The target is a nucleotide pyrophosphohydrolase from Cyanobacteriota. Its site is a mostly helical surface of charged and small nonpolar side chains, bordered by strands.

Target sequence, possibly a single domain: MTAIGIKPSTFLPQGLRLERTNNLTLFKFTNELGERMQTLLDKKKDDQLTPDETLELEAIGELDDIFSYINAVIMAEAANAHS

Starting design, a 77-residue minibinder: SIEEAIRILKELYFALAAGVISPDEAEEIVDEIESGEYEEELEEVAEEDPELARIYLSHVRNLRIYFAYARRARRRR

This is the structural model for those sequences.
């Protein structure tokens, strides 16, 4: 067992929620993963991250970026589809 | 704070999808965030907490991508 699942994809099975709004489906963190990310950010502010938690936060942050990018593309495609 | 800015930026996608806010209104919010008090704070955060700075910059970048596409959709190609 490694305490390091450093790839963002590690969190997909438990961290992805699809939210449907109007005709759009957007990517969102599950409440669990969102709360975990906030916990790690709070610990970082207090200099209390372990090395494993630092790698975990990095992976979650990268997944957050990926979701944000996918949502931007989804919304851009919707705008083009109606033109 | 930068954490508050991140939270606001993340919520903009859902407000845009719901039709509560226009692309122009969302872009103005992002411009105010980038040009406001957070600009100087970001330089400090980048030194002390580069992960938080990266998360912030990623959200801004992705919203700017959407704004560019939204402007293109309004213009004929």

The binder met the site mainly through its first and fourth helices. Every statement about binding here traces back to a predicted score for the interface, and the structures too were computed, not measured. Each trial was made on, and compared with, the best design so far, called the reference.

Trial 1, Y13F/L16W, had a strongly negative predicted effect. In the binder's first helix, Tyr13 had hydrogen-bonded to target Ser68 and lain against Asn71, Ala72 and Met75, while binder Leu16 only grazed that methionine. The variant could not be placed reliably, so either the missing hydroxyl or the bulky tryptophan may have been responsible.

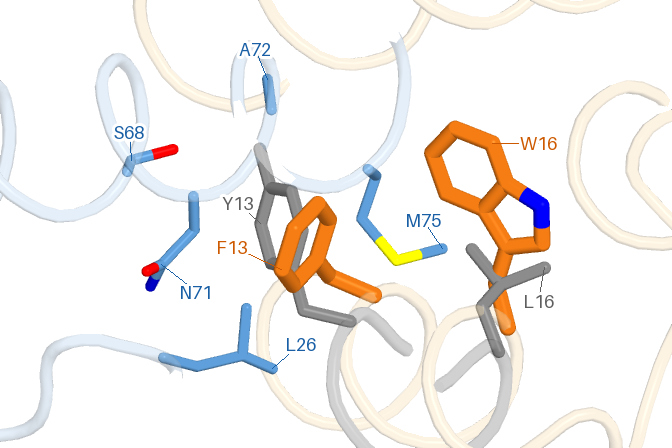
Y13F/L16W, with old side chains in gray, new ones in orange, and target residues including Ser68, Asn71 and Met75 in blue. These views use one predicted model apiece and draw its polar contacts as dashes; the discussion ignores those that don't recur across predictions.

Trial 2, F14E/A17I, was far less likely to bind, by the model. Binder Phe14 had rested on target strand residues Glu19, Leu26 and Lys28, and binder Ala17 on target Thr21. No dependable complex emerged. A carboxylate beside Glu19 was plausibly a poor substitute for a ring, though isoleucine may also have crowded the strands.

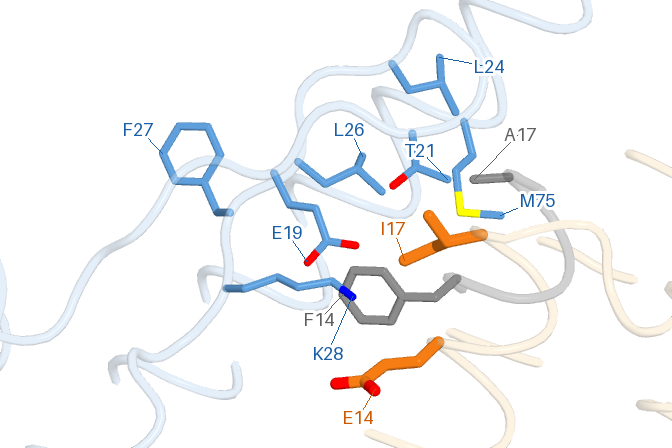
F14E/A17I beside target Glu19, Thr21, Leu26 and Lys28.

Trial 3, E3Q/K10Y, was inferior by the score. Two first-helix salt bridges disappeared, from Glu3 to target Lys45 and from Lys10 to target Asp64. Gln3 made only glancing contacts, and a new hydrogen bond from Tyr10 to the backbone of target Phe29 apparently did not compensate.

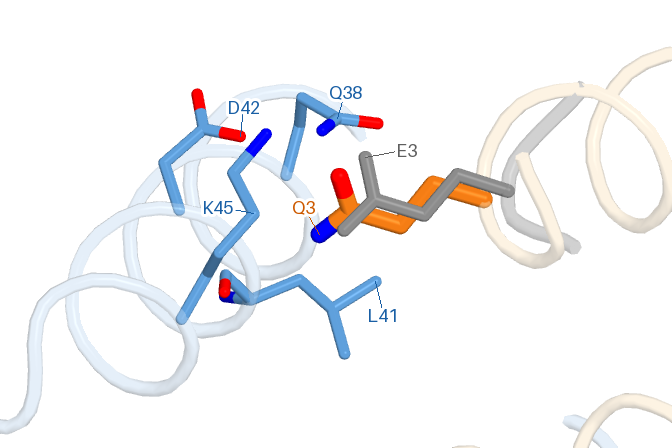
E3Q with target Gln38, Leu41, Asp42 and Lys45.

In trial 4, S58K/N62L was predicted to be highly deleterious. On the binder's fourth helix, Ser58 had touched target Asp65, and Asn62 had hydrogen-bonded to target Asp65 and Ser68. A leucine side chain cannot form such bonds, which suggests one cause, but the variant's placement was too uncertain to check.

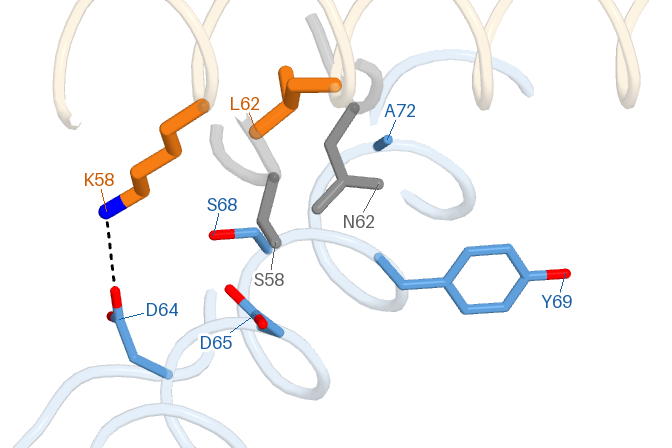
S58K/N62L facing target Asp65, Ser68 and Tyr69.

Trial 5 introduced F14Y/Y66T and was far inferior by the score. The edits added a hydroxyl to the ring facing the target's strands and removed the fourth-helix ring that had covered target Ala72, Met75 and Ala76. Threonine was probably too short for that nonpolar patch, although no trustworthy arrangement was obtained.

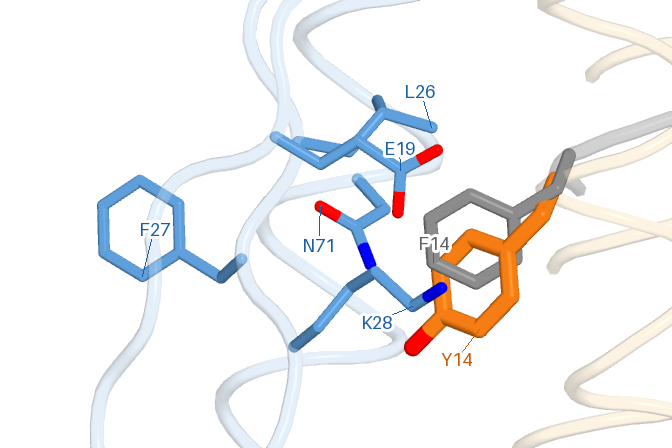
F14Y near target Glu19, Leu26 and Lys28.

The predicted effect of S58R/Y66L, in trial 6, was strongly negative. The model found no convincing fit. Binder Tyr66 had again lost its ring, and position 58 had again received a long cation beside target Asp65. Opposite charge alone seemed insufficient there, but neither edit was tested separately.

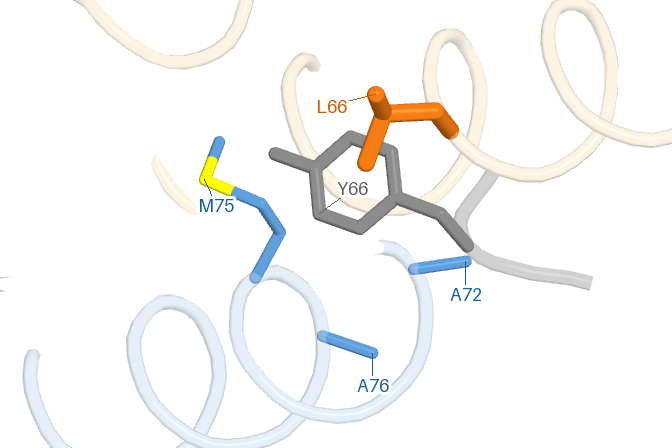
Y66L against target Ala72, Met75 and Ala76.

Trial 7, G19N/E51H, made binding much less likely in the model. The binder's loop residue Gly19 had brushed target Asn22, and binder Glu51 had lain against the like-charged target Glu58. These contacts did not explain the loss of a reliable complex; perhaps the loop needed glycine's flexibility.

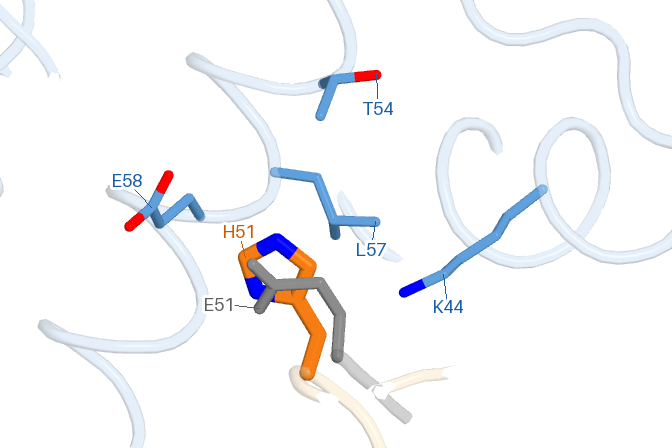
E51H among target Lys44, Thr54, Leu57 and Glu58.

Trial 8, Y13Q/A18G, was predicted to be beneficial and became the reference. Binder Gln13 kept the hydrogen bond to the target's Ser68 backbone and the contact with Met75, while exchanging a bond to the Ser68 side chain for one to Asn71. Binder Gly18, like alanine, only skimmed target Thr21 and Asn22, and neighboring Ala17 lost its packing against Thr21. A flexible amide may have suited this partly polar spot, though the credit belongs to the pair.

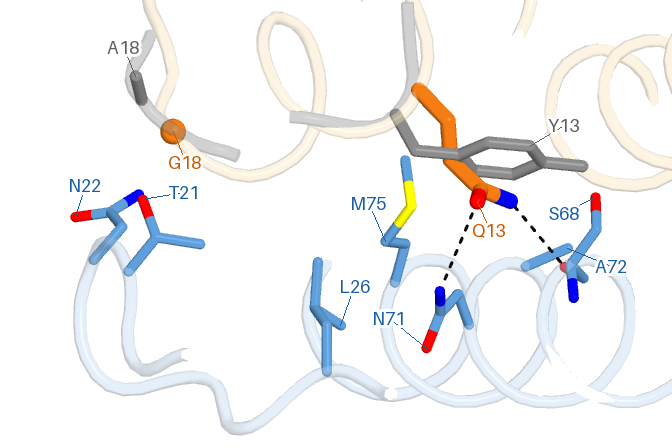
Y13Q/A18G with target Thr21, Asn22, Ser68, Asn71 and Met75.

With L16H/R77M, trial 9 was far inferior to the new reference by the score. Binder His16 lay on target Met75 as leucine had, and the binder's terminal residue 77 made no lasting contact in either form. Binder Ile55 lost contact with target Met37, but so small a change left the large drop mostly unexplained.

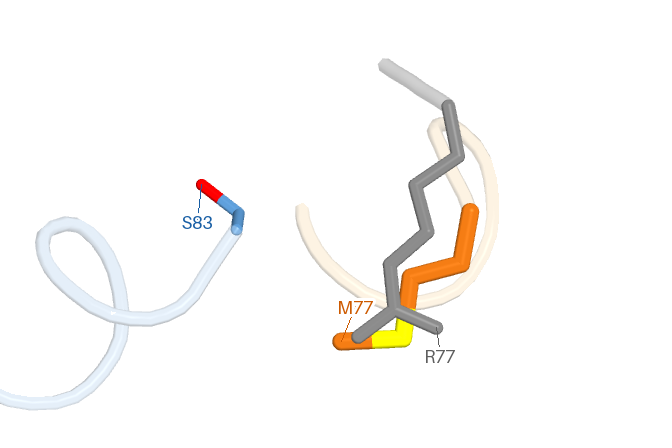
R77M and target Ser83.

Trial 10, I55L/Y69E, had a positive predicted effect, and both edits were carried forward. On the fourth helix, Ile55 had contacted target Met37 and Gly61, whereas Leu55 lay across target Gly61, Asp64 and Asp65. Binder Glu69 retained tyrosine's contact with target Ala76. Elsewhere, binder Lys10 gained packing against Asp64, while binder Asn62 lost a hydrogen bond to Asp65. Leucine's shape may have fitted better, but its contribution was not isolated.

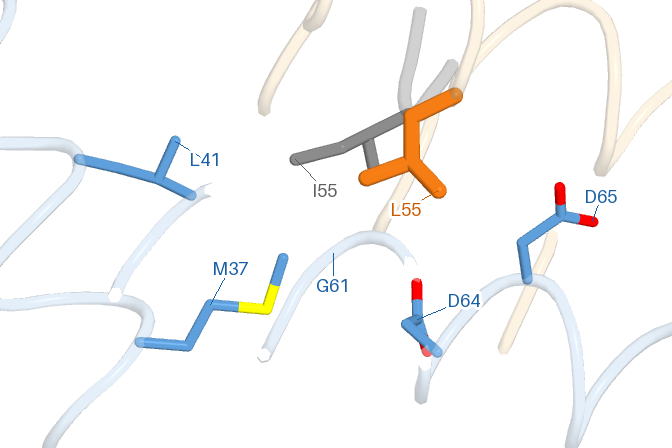
I55L near target Met37, Gly61, Asp64 and Asp65.

Trial 11, E51I/S58N, was more likely to bind, by the model, and replaced the reference. Binder Glu51 had by then only grazed target Lys44 and Glu58; isoleucine settled against target Leu57 and Glu58, plausibly trading repulsion for nonpolar contact. Binder Asn58 leaned on target Asp65, to which serine had been hydrogen-bonded. Binder Asn62 regained its bond to Asp65 and Leu55 reached target Met37, although binder Asp49 lost its salt bridge to target Lys44.

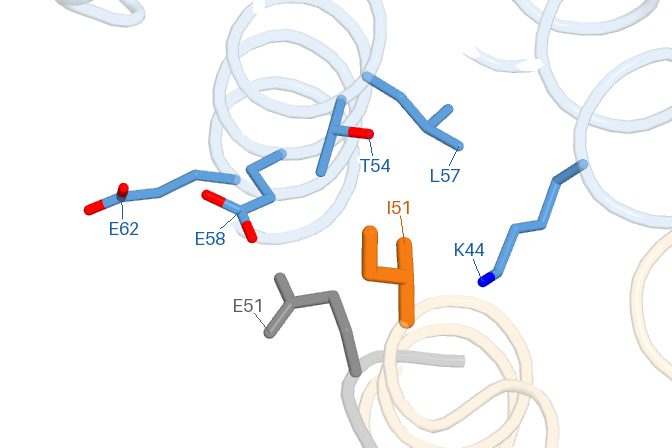
E51I beside target Lys44, Leu57 and Glu58.

In trial 12, F14A/L52F was predicted to be severely deleterious. Binder Ala14 kept only a faint touch on target Lys28, giving up the ring's broad contact with the strands, and binder Gln13 lost its hold on target Asn71. Phe52 filled out a previously marginal contact, meeting target Leu41, Lys44 and Lys45, yet this apparently could not offset the losses.

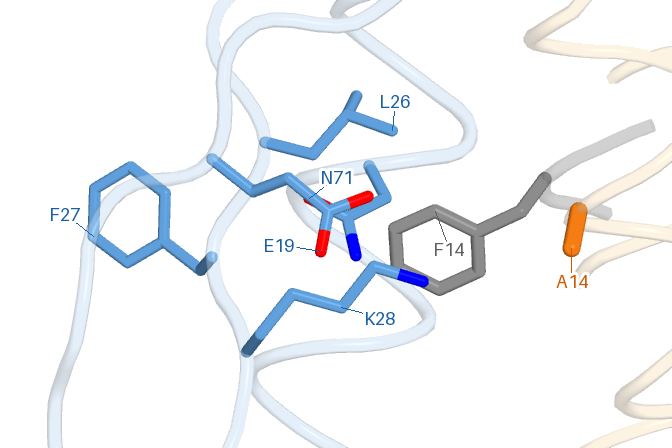
F14A opposite target Glu19, Leu26 and Lys28.

The predicted effect of trial 13, I65M/A73D, was negative. Binder Met65 preserved the contact with target Tyr69 and added Ala72. Farther along the fourth helix, Ala73 had nestled against target Ala79 and Asn80, whereas aspartate scarcely reached Ala79. That spot may prefer a small, uncharged side chain.

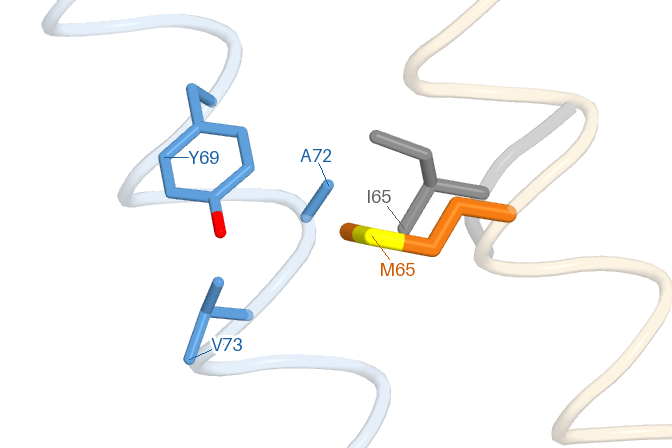
I65M with target Tyr69, Ala72 and Val73.

Trial 14, A17W/L55K, was far less likely to bind, according to the model. Binder Ala17 had been resting on target Met75, and binder Leu55 on target Met37 and Gly61. No credible binding mode remained; excess bulk at the first position or charge at the second could have been the cause.

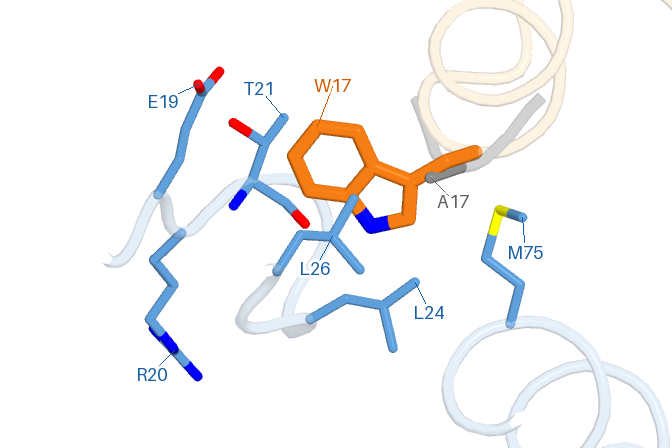
A17W among target Thr21, Leu24, Leu26 and Met75.

K10I/F14L, in trial 15, was much inferior by the score. Binder Ile10 could not form the salt bridge to target Asp64, and Leu14 held target Lys28 but not Glu19 or Leu26. Binder Glu3 lost its salt bridge too, and Gln13 its bond to target Asn71. Salt bridges gained from binder Asp49 and Arg54 to target Lys44 and Glu62, respectively, seemed inadequate replacements.

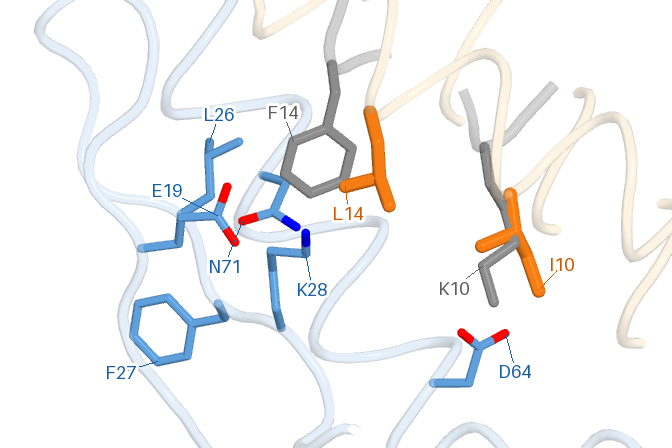
K10I/F14L with target Glu19, Leu26, Lys28 and Asp64.

Trial 16, I33F/H59L, had a strongly negative predicted effect. Position 33, in the binder's second helix, had no persistent target contact before or after. Binder His59 had hydrogen-bonded to target Asp64, while leucine merely brushed target Ser68. Binder Gln13 and Phe14 also lost contact with target Asn71 and Glu19, respectively. The missing histidine bond was a plausible cause, though Phe33 might have disturbed the fold.

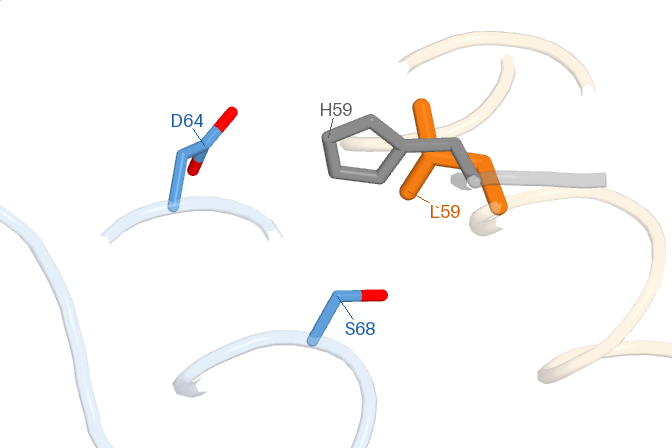
H59L beside target Asp64 and Ser68.

The best design overall came from trial 11 and carried Y13Q/A18G/E51I/I55L/S58N/Y69E. It was far superior to the start by the score, with a confidently predicted interface.

Final sequence: SIEEAIRILKELQFALAGGVISPDEAEEIVDEIESGEYEEELEEVAEEDPILARLYLNHVRNLRIYFAEARRARRRR

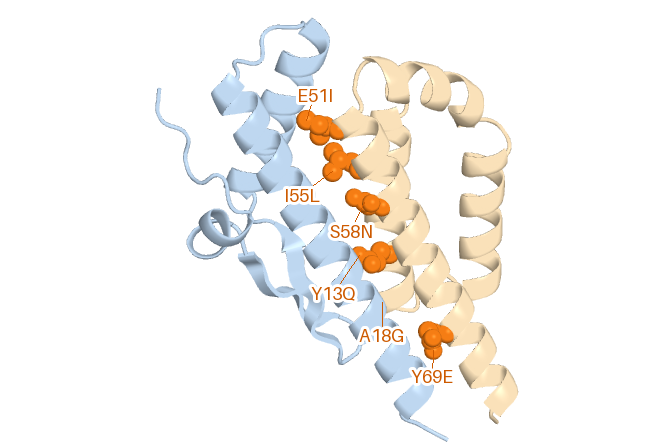
The whole final complex, with the target in pale blue, the binder in pale orange and side chains that differ from the start as orange spheres.

Because edits came in pairs, preferences at single positions remain inferences. On the binder's first helix, the predictions favored Phe14 over the target's strands, a hydrogen-bonding Gln13 toward target Ser68 and Asn71, and small residues at 17 and 18. They also favored keeping Leu16 on target Met75, with Glu3 and Lys10 paired to target Lys45 and Asp64.

Along the fourth helix, they favored aliphatic Ile51 and Leu55 against target Leu57, Met37 and Gly61, followed by polar Asn58, His59 and Asn62 facing target Asp64, Asp65 and Ser68. Beyond these, aromatic Tyr66 suited target Met75 and Ala76, and compact Ala73 suited target Ala79. The binder changes to avoid, by the same predictions, were replacing Phe14 or Tyr66, making the polar positions hydrophobic, adding bulk at 17, and placing long cations at 55 or 58.